# Side-chain swaps in a nanobody against a gamma-butyrobetaine hydroxylase-like domain

The target was the gamma-butyrobetaine hydroxylase-like N-terminal domain-containing protein from Pseudomonadota.

Target sequence: MSSWPTEIRLSKDRRTLHVSFDDGASHALSAELLRVESPSAEVQGHGPTQKKTEPGKAEVEILSVEPVGHYAVKLTFDDMHDTGIFGWDYLRELGETGEAKMQAYLDALAAQGLSREPLRRR

Starting nanobody, numbered sequentially along the chain: QLQLVESGGGLVQAGGSLRLSCTASGSVRNQGWFRQGPGKEREFVAVIKVKRGIAYYVDSVKGRFTISRDNAKNTLYLQMNSLKSEDTAVYYCAAVEINSSAQKYWGKGTRVTVSS

Predicted complex (target, then binder):
């Protein structure tokens, strides 16, 4: 591990995770990005060709940020996804490449005829 | 502490339907269903965000299961249609209390058995 977080803070609206590192880097990570790029097997599958392009996550919120040892955080989302354990290097990667990852995700949605917008029930 | 009381489980033939209910004792931010099949880990099935009415489903139940909520009765429903043997599991109601830090509360579960 080459860098360590100095702060991990969830925004009041629960839609942004702010991560600062000991080298001065600081990132604002959207809940949608964290959810659709979750390192959980439910999202990544058991191989690189099995990754799921999960639709409908544009309005997801983070409910909790729980430490896992000294190396990661587990995020719980309001769609009840709670199996993603985000290591420090992965949080930095998401901060540095998040725009590219979101664009690739949006392209994958479009290729599959899917939408980032959630379904509403009354 | 928040209490969740499930009902509606039972034995049903493949292709049949069943409706599960779950009444919460207090206000919840979201409420949903997980299930645990024989020899398997508990898996997500469906959830509804109470305030916004947004629902999410695991892919394997989309088009067959419908989650809904009667807000006046504080009761969650899961309408399960076109049931398959793979749907056999104990179904657990889950919820996050509206003012908690994301603590999930669980019901005791209701068994659903789908026979071929």
């Amino acid at each position: 591990m080459s860098s360590w977080p100095t702060e991990i803070r969830l925004s009041k609206d629960r839609r942004t995770l702010h991560v600062s590192f000991d080298d001065g880097a600081s990132h604002a990570l959207s809940a949608e990005l964290l959810r659709v790029e979750s390192p959980s097997a439910e999202v990544q599958g058991h191989g690189p060709t099995q990754k799921k392009t999960e639709p409908g996550k544009a309005e997801v919120e983070i409910l909790s940020v729980e430490p896992v040892g000294h190396y990661a955080v587990k995020l719980t989302f309001d769609d009840m996804h709670d199996t993603g354990i985000f290591g420090w290097d992965y949080l930095r990667e998401l901060g540095e490449t998040g725009e590219a990852k979101m664009q690739a995700y949006l392209d994958a949605l479009a290729a599959q005829g899917l939408s980032r917008e959630p379904l509403r029930r009354r | 502490q928040l209490q969740l009381v499930e009902s509606g489980g039972g034995l049903v033939q493949a292709g049949g339907s069943l409706r599960l209910s779950c009444t919460a004792s207090g206000s919840v931010r979201n409420q949903g269903w997980f299930r645990q099949g024989p020899g398997k880990e508990r898996e997500f099935v469906a959830v509804i965000k109470v305030k916004r009415g947004i629902a999410y489903y695991v892919d394997s139940v989309k088009g067959r299961f419908t989650i809904s909520r009667d807000n006046a009765k504080n009761t969650l429903y899961l309408q399960m249609n076109s049931l398959k043997s793979e749907d056999t599991a104990v179904y657990y109601c889950a919820a996050v209390e509206i003012n908690s830090s994301a603590q999930k509360y669980w019901g005791k579960g209701t068994r659903v058995t789908v026979s071929s």

All structures and effects described here were computed, and none was measured in the laboratory.

(1) The first variant combined V47I and A95S in the binder. V47 had rested against target D79 and M80, while A95 had only grazed M80. Predicted affinity fell steeply, and the starting design remained the parent sequence. The variant could not be placed reliably on the target, so its contacts were unknown. The extra carbon of isoleucine may have crowded a close fit at position 47, although the two swaps were not separated.

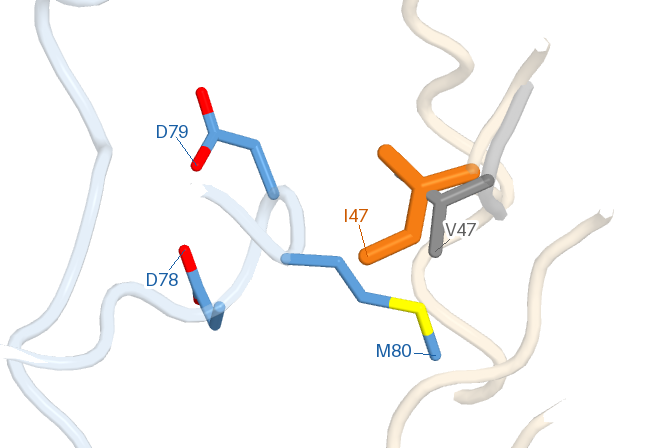
V47I overlaid on the parent's pose, with the old side chain in gray, the new one in orange and target D78, D79 and M80 in blue. Throughout, dashed lines are the polar contacts of just the one model drawn; the discussion ignores those that don't recur across predictions.

(2) N30H and K49W were made together. Binder N30 had hydrogen-bonded to the backbone of target D78 and touched M80; K49 had lain against D78, formed a salt bridge with it and hydrogen-bonded to the backbone of target E59. This variant was predicted to bind much more weakly and was set aside. No dependable model of its complex emerged. Both swaps put rings in place of residues that engaged D78, which plausibly disrupted that polar network.

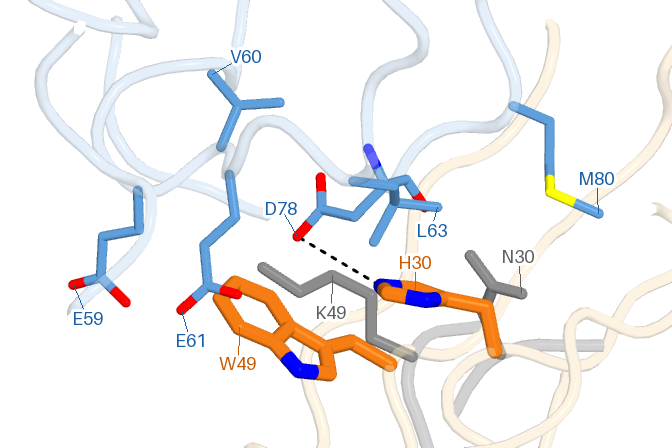
K49W and N30H with target E59, V60, E61, L63, D78 and M80.

(3) K49Y changed only the lysine that had linked target D78 and the E59 backbone. The modelled interaction got far weaker, and the lysine was retained. Again the binding geometry was uncertain. Tyrosine can donate a hydrogen bond, but like tryptophan it is bulky and uncharged, which suggested that this acidic patch favored a slender, positive side chain.

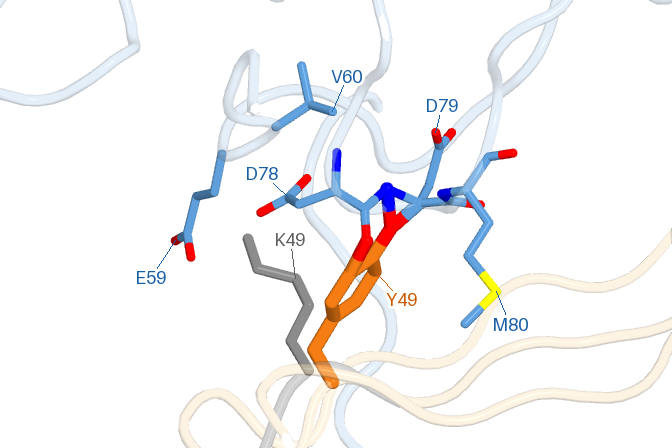
K49Y with target E59, V60, D78, D79 and M80.

(4) The next variant carried R52S and K104R. Binder R52 had formed a salt bridge with target E59 while lying near the like charges of target R15 and R120, and binder K104 had paired with target D82. Predicted affinity rose, and both swaps entered the parent sequence. S52 only brushed target R120 and R121. R104 kept the D82 salt bridge, and also lay against target M80 and hydrogen-bonded to its backbone. The gain could have come from relief of repulsion at position 52, from arginine's broader hydrogen-bonding group at 104, or from both.

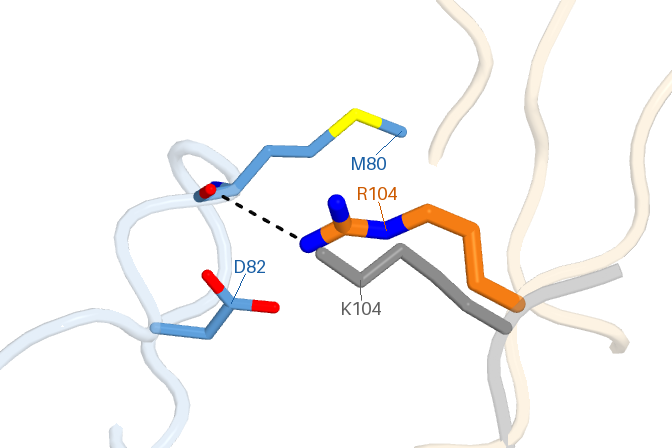
K104R with target M80 and D82.

(5) S100P replaced a serine in the binder's third hypervariable loop that had made no lasting contact with the target. The variant was predicted to bind far worse and was discarded. It had no well-defined position on the target. Lost contacts offered no explanation, but proline restricts the backbone and removes an amide hydrogen, so it may have distorted the loop leading to R104.

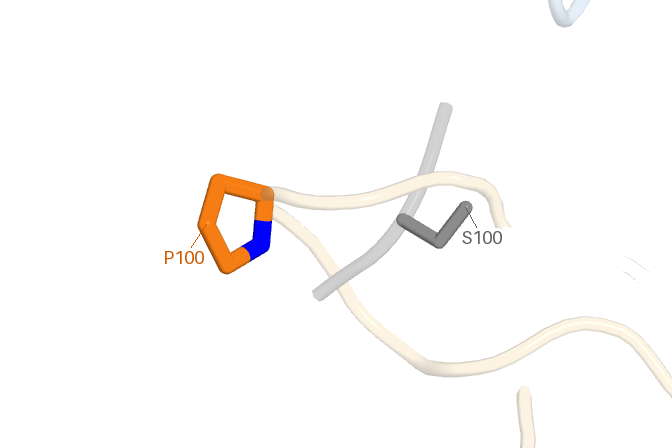
S100P overlaid on the parent's pose, with no target residue near enough to draw.

(6) A55T was paired with I98L. Binder A55 had lightly touched target L119, and I98 had had no regular partner. A large drop in predicted affinity followed, and neither swap was kept. The complex could not be modelled with confidence, and this variant alone did not show which swap was responsible.

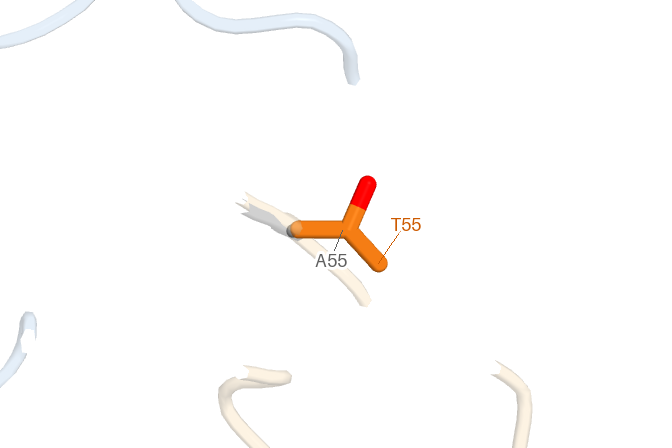
A55T overlaid on the parent's pose, with no target residue within drawing range.

(7) R104N exchanged the arginine that had formed a salt bridge with target D82, lain against M80 and bonded to the M80 backbone. The modelled interaction became much weaker, so the arginine stayed. No trustworthy arrangement of the two chains was obtained. Asparagine is neutral and could not replace the salt bridge, and it was probably also too short to reach both partners.

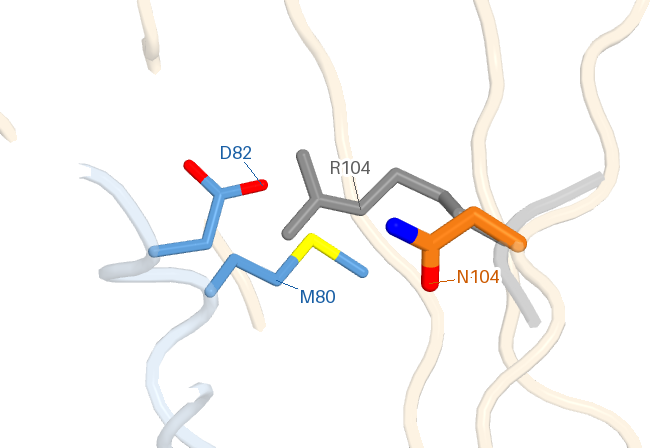
R104N overlaid on the parent's pose, with target M80 and D82.

(8) A55T was made alone, at the alanine that had grazed target L119. Predicted affinity fell sharply, leaving the parent sequence unchanged. The variant's placement was too uncertain to assign contacts. In this background, then, the threonine was enough to produce a loss like that in variant 6, although the slight contact of A55 did not explain why.

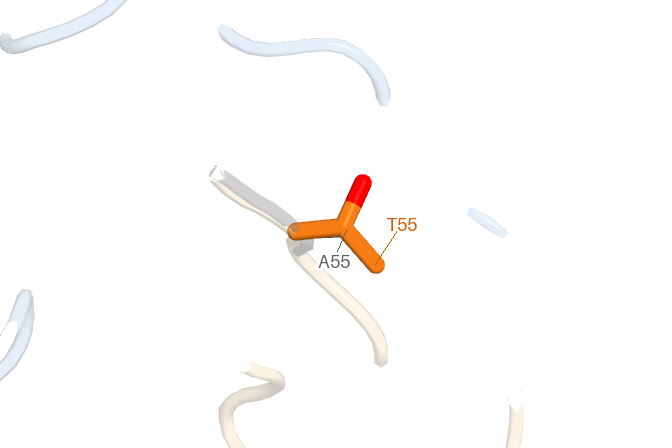
A55T superimposed on the parent's pose, with no target residue close enough to show.

(9) I98L was also made alone, at a binder position without a persistent target contact. The variant was predicted to bind about as well as the parent sequence, which was retained. L98 likewise had no steady partner, and a new salt bridge elsewhere, between binder D59 and target K52, brought no evident benefit. Position 98 appeared to tolerate either of these similar hydrophobic residues.

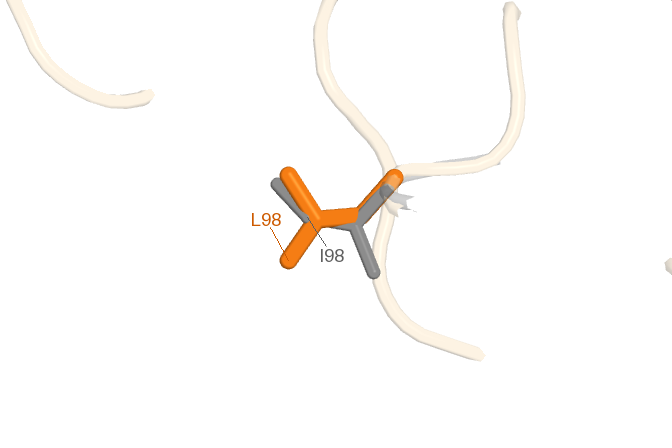
I98L, with no target residue near enough to draw.

(10) V47A shortened the binder valine that had sat against target D79 and M80. The modelled interaction weakened greatly, and the swap was dropped. No reliable binding geometry was found. Alanine probably left a gap beside M80. Together with the isoleucine of variant 1, this hinted that the site preferred the size of valine, though only the alanine was tested in isolation.

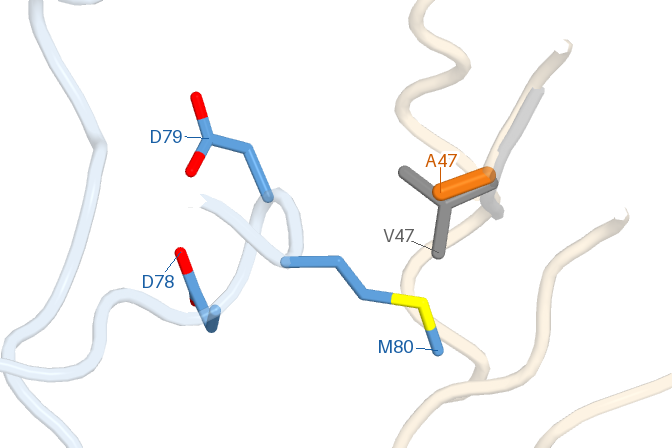
V47A overlaid on the parent's pose, with target D78, D79 and M80.

(11) A55T was combined with N99S. Binder A55 had made marginal contact with target L119, whereas N99 had made none consistently. The pair was predicted to bind much worse and was not carried forward. Its position on the target remained unresolved. Because A55T alone had behaved similarly, the result showed only that N99S did not compensate.

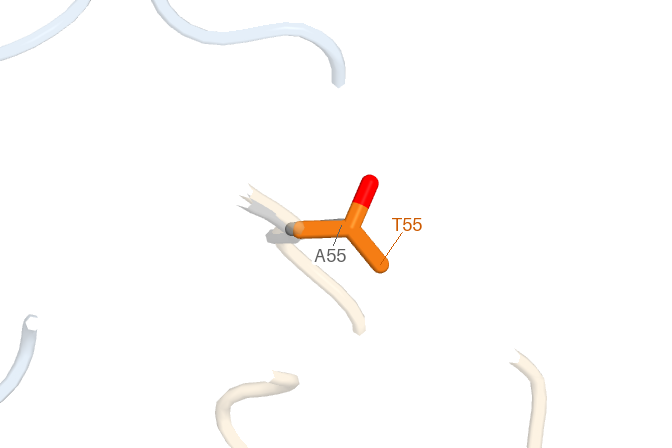
A55T laid over the parent's pose, with no target residue close enough to draw.

(12) R104Q put glutamine in place of the arginine that had engaged target M80 and D82. Predicted affinity dropped far below that of the parent sequence, which was kept. The new contacts could not be established. Glutamine reaches further than asparagine but is equally neutral, so the two results suggested a need for positive charge opposite D82.

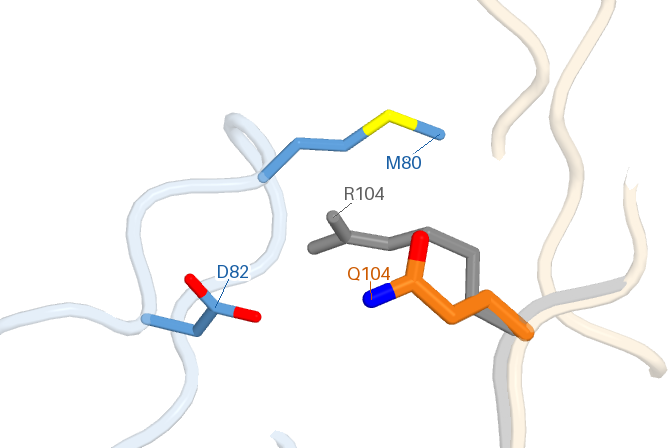
R104Q overlaid on the parent's pose, with target M80 and D82.

(13) A55T and S100P were introduced together, at the alanine bordering target L119 and the loop serine without a steady partner. The modelled interaction was far weaker, and the variant was rejected. It yielded no credible complex. Each swap had been unfavorable separately, and there was no sign that either offset the other.

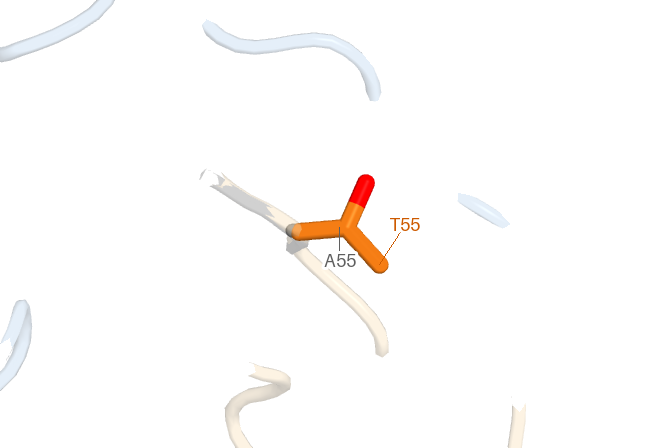
A55T placed on the parent's pose, with no target residue near enough to show.

(14) A55T was next combined with S101V. Binder A55 had lightly touched target L119, as S101 had target S64. This variant was predicted to bind more tightly and became the parent sequence. T55 formed a main-chain hydrogen bond with the L119 backbone and rested against target R121, while V101 brushed target R14, L63 and S64. Binder A94 lost its close contact with target M80. Since A55T alone had been strongly unfavorable, its effect evidently depended on position 101. A valine near the hydrophobic L63 may have steadied a binding geometry that accommodated threonine, but S101V was never tested alone.

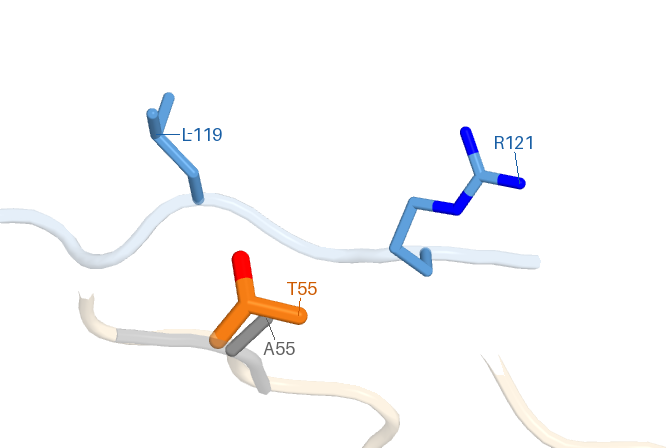
A55T with target L119 and R121.

(15) R104Y placed an aromatic ring where arginine had paired with target D82 and had both touched and hydrogen-bonded to M80. Predicted affinity fell a long way, and R104 was preserved. Y104 still lay against M80 but made neither the salt bridge nor the hydrogen bond. Elsewhere, binder N30 lost its contact with M80, and binder Y56 its bond to the backbone of target G56. Packing alone was apparently insufficient at position 104, where every neutral replacement had fared badly.

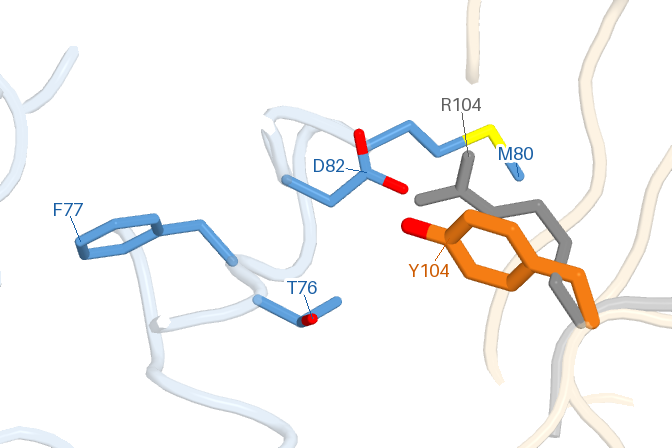
R104Y with target T76, F77, M80 and D82.

(16) G32V and A94P altered two small binder framework residues, each of which had just reached target M80. The variant was predicted to bind far more weakly, and neither swap was adopted. It could not be positioned with any certainty. Valine may have filled space needed by M80, or proline may have disturbed a framework strand; the two effects could not be distinguished.

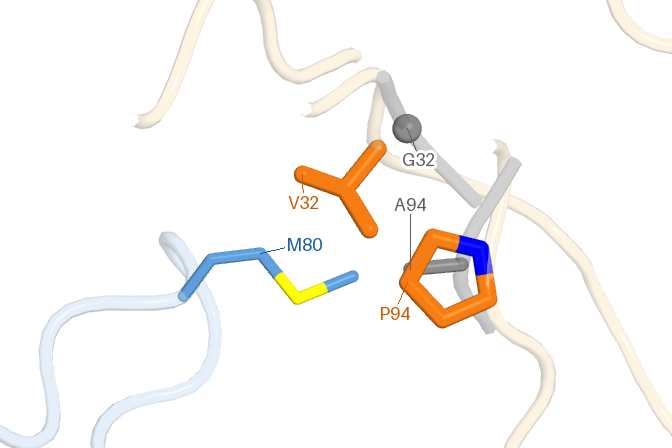
G32V and A94P overlaid on the parent's pose, with target M80.

(17) E97D shortened an acidic binder residue that had had no stable contact with the target. The modelled interaction got stronger, and the swap joined the parent sequence. D97 had no steady partner either, and binder N30 no longer lay against target M80. The contacts therefore did not explain the gain, although a shorter side chain might have altered the loop's preferred shape.

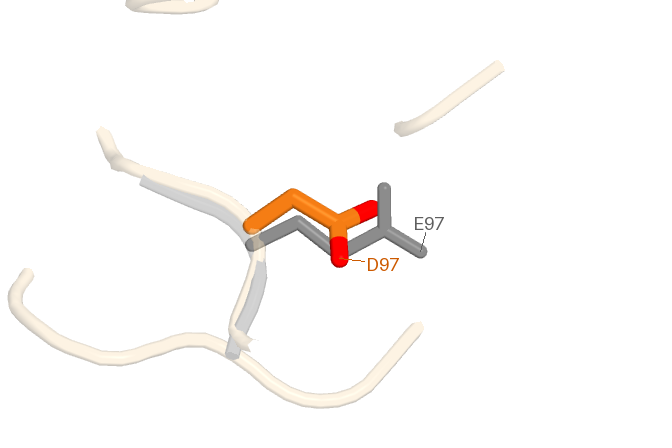
E97D, with no target residue within drawing range.

(18) I54A and I98G trimmed two binder isoleucines. I54 had lain against target E59, P118 and R120, while I98 had lacked a regular partner. The variant was predicted to bind worse, so both isoleucines remained. A54 retained only the P118 contact, and G98 made no lasting one. Binder T55 gained a hydrogen bond to the target L119 backbone and binder Y56 a contact with P118, but binder K49 now sat near the like charge of target R15. Reduced packing at position 54 was a likely cause, though this repulsion or the flexibility of glycine could have contributed.

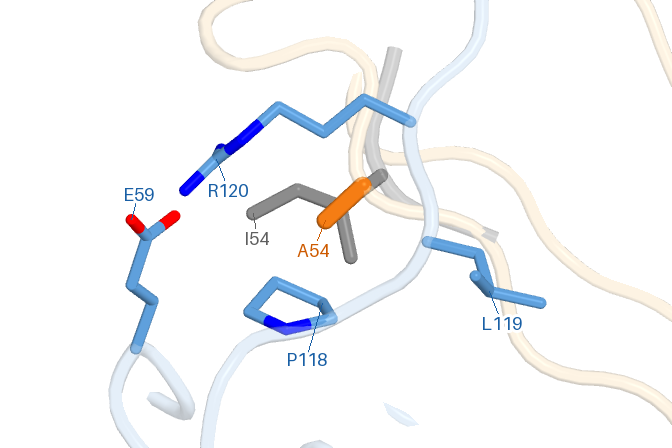
I54A with target E59, P118, L119 and R120.

(19) T55Y replaced the threonine whose only steady contact in this parent sequence had been a backbone-to-backbone hydrogen bond with target L119. Predicted affinity rose, and the swap was kept. Y55 preserved that bond and lay along target L119, R120 and R121. Binder Y57 and the backbone of binder I67 also gained hydrogen bonds to R121. The broad ring probably gave the target's C-terminal segment a surface to rest on, helping to position R121 for those bonds.

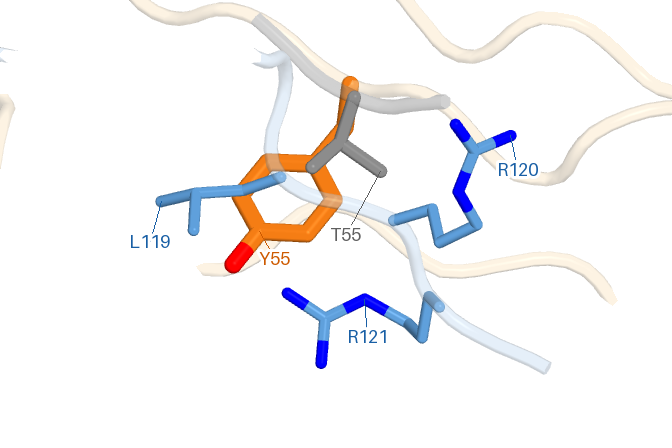
T55Y with target L119, R120 and R121.

Variant 19 was the best design overall. It differed from the starting nanobody by R52S, A55Y, E97D, S101V and K104R, was predicted to bind far more tightly than that design, and had a confidently modelled interface.

Final sequence: QLQLVESGGGLVQAGGSLRLSCTASGSVRNQGWFRQGPGKEREFVAVIKVKSGIYYYVDSVKGRFTISRDNAKNTLYLQMNSLKSEDTAVYYCAAVDINSVAQRYWGKGTRVTVSS

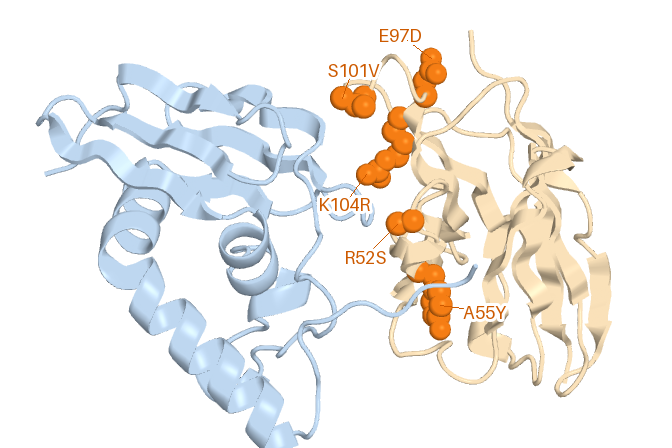
The whole final complex, with the target in pale blue, the binder in pale orange and the side chains that differ from the start as orange spheres.

The predictions favored a binder that surrounded target M80 with nonpolar surface and met the neighboring aspartates with positive charges. In the final model, binder F34, V47, A94 and R104 lay against M80, while K49 paired with target D78 and R104 with target D82. Lysine at 49, arginine at 104 and valine at 47 were the best-supported preferences, since every single swap away from them greatly lowered predicted affinity. Binder N30 and Y56 added hydrogen bonds to the backbone of target D78 and G56, respectively, though neither was tested alone.

Along target P118 to R121, the models favored substantial packing side chains, with isoleucine at binder position 54 and tyrosine at 55, supported by hydrogen bonds from binder G53, Y57 and I67 to R121. Target L63 was met by the small hydrophobic V96 and V101 of the binder. Aspartate was preferred to glutamate at 97 for no evident reason, and a small neutral residue at 52 seemed to suit the nearby target arginines, although that swap was not isolated.

The predictions argued against aromatic residues at 49, neutral residues at 104, alanine at 47 and proline at 100. Paired swaps also cast doubt on isoleucine at 47, added bulk at 32 and proline at 94. Threonine at 55 was acceptable only alongside valine at 101, so a preference found in one parent sequence could not be assumed to hold in another.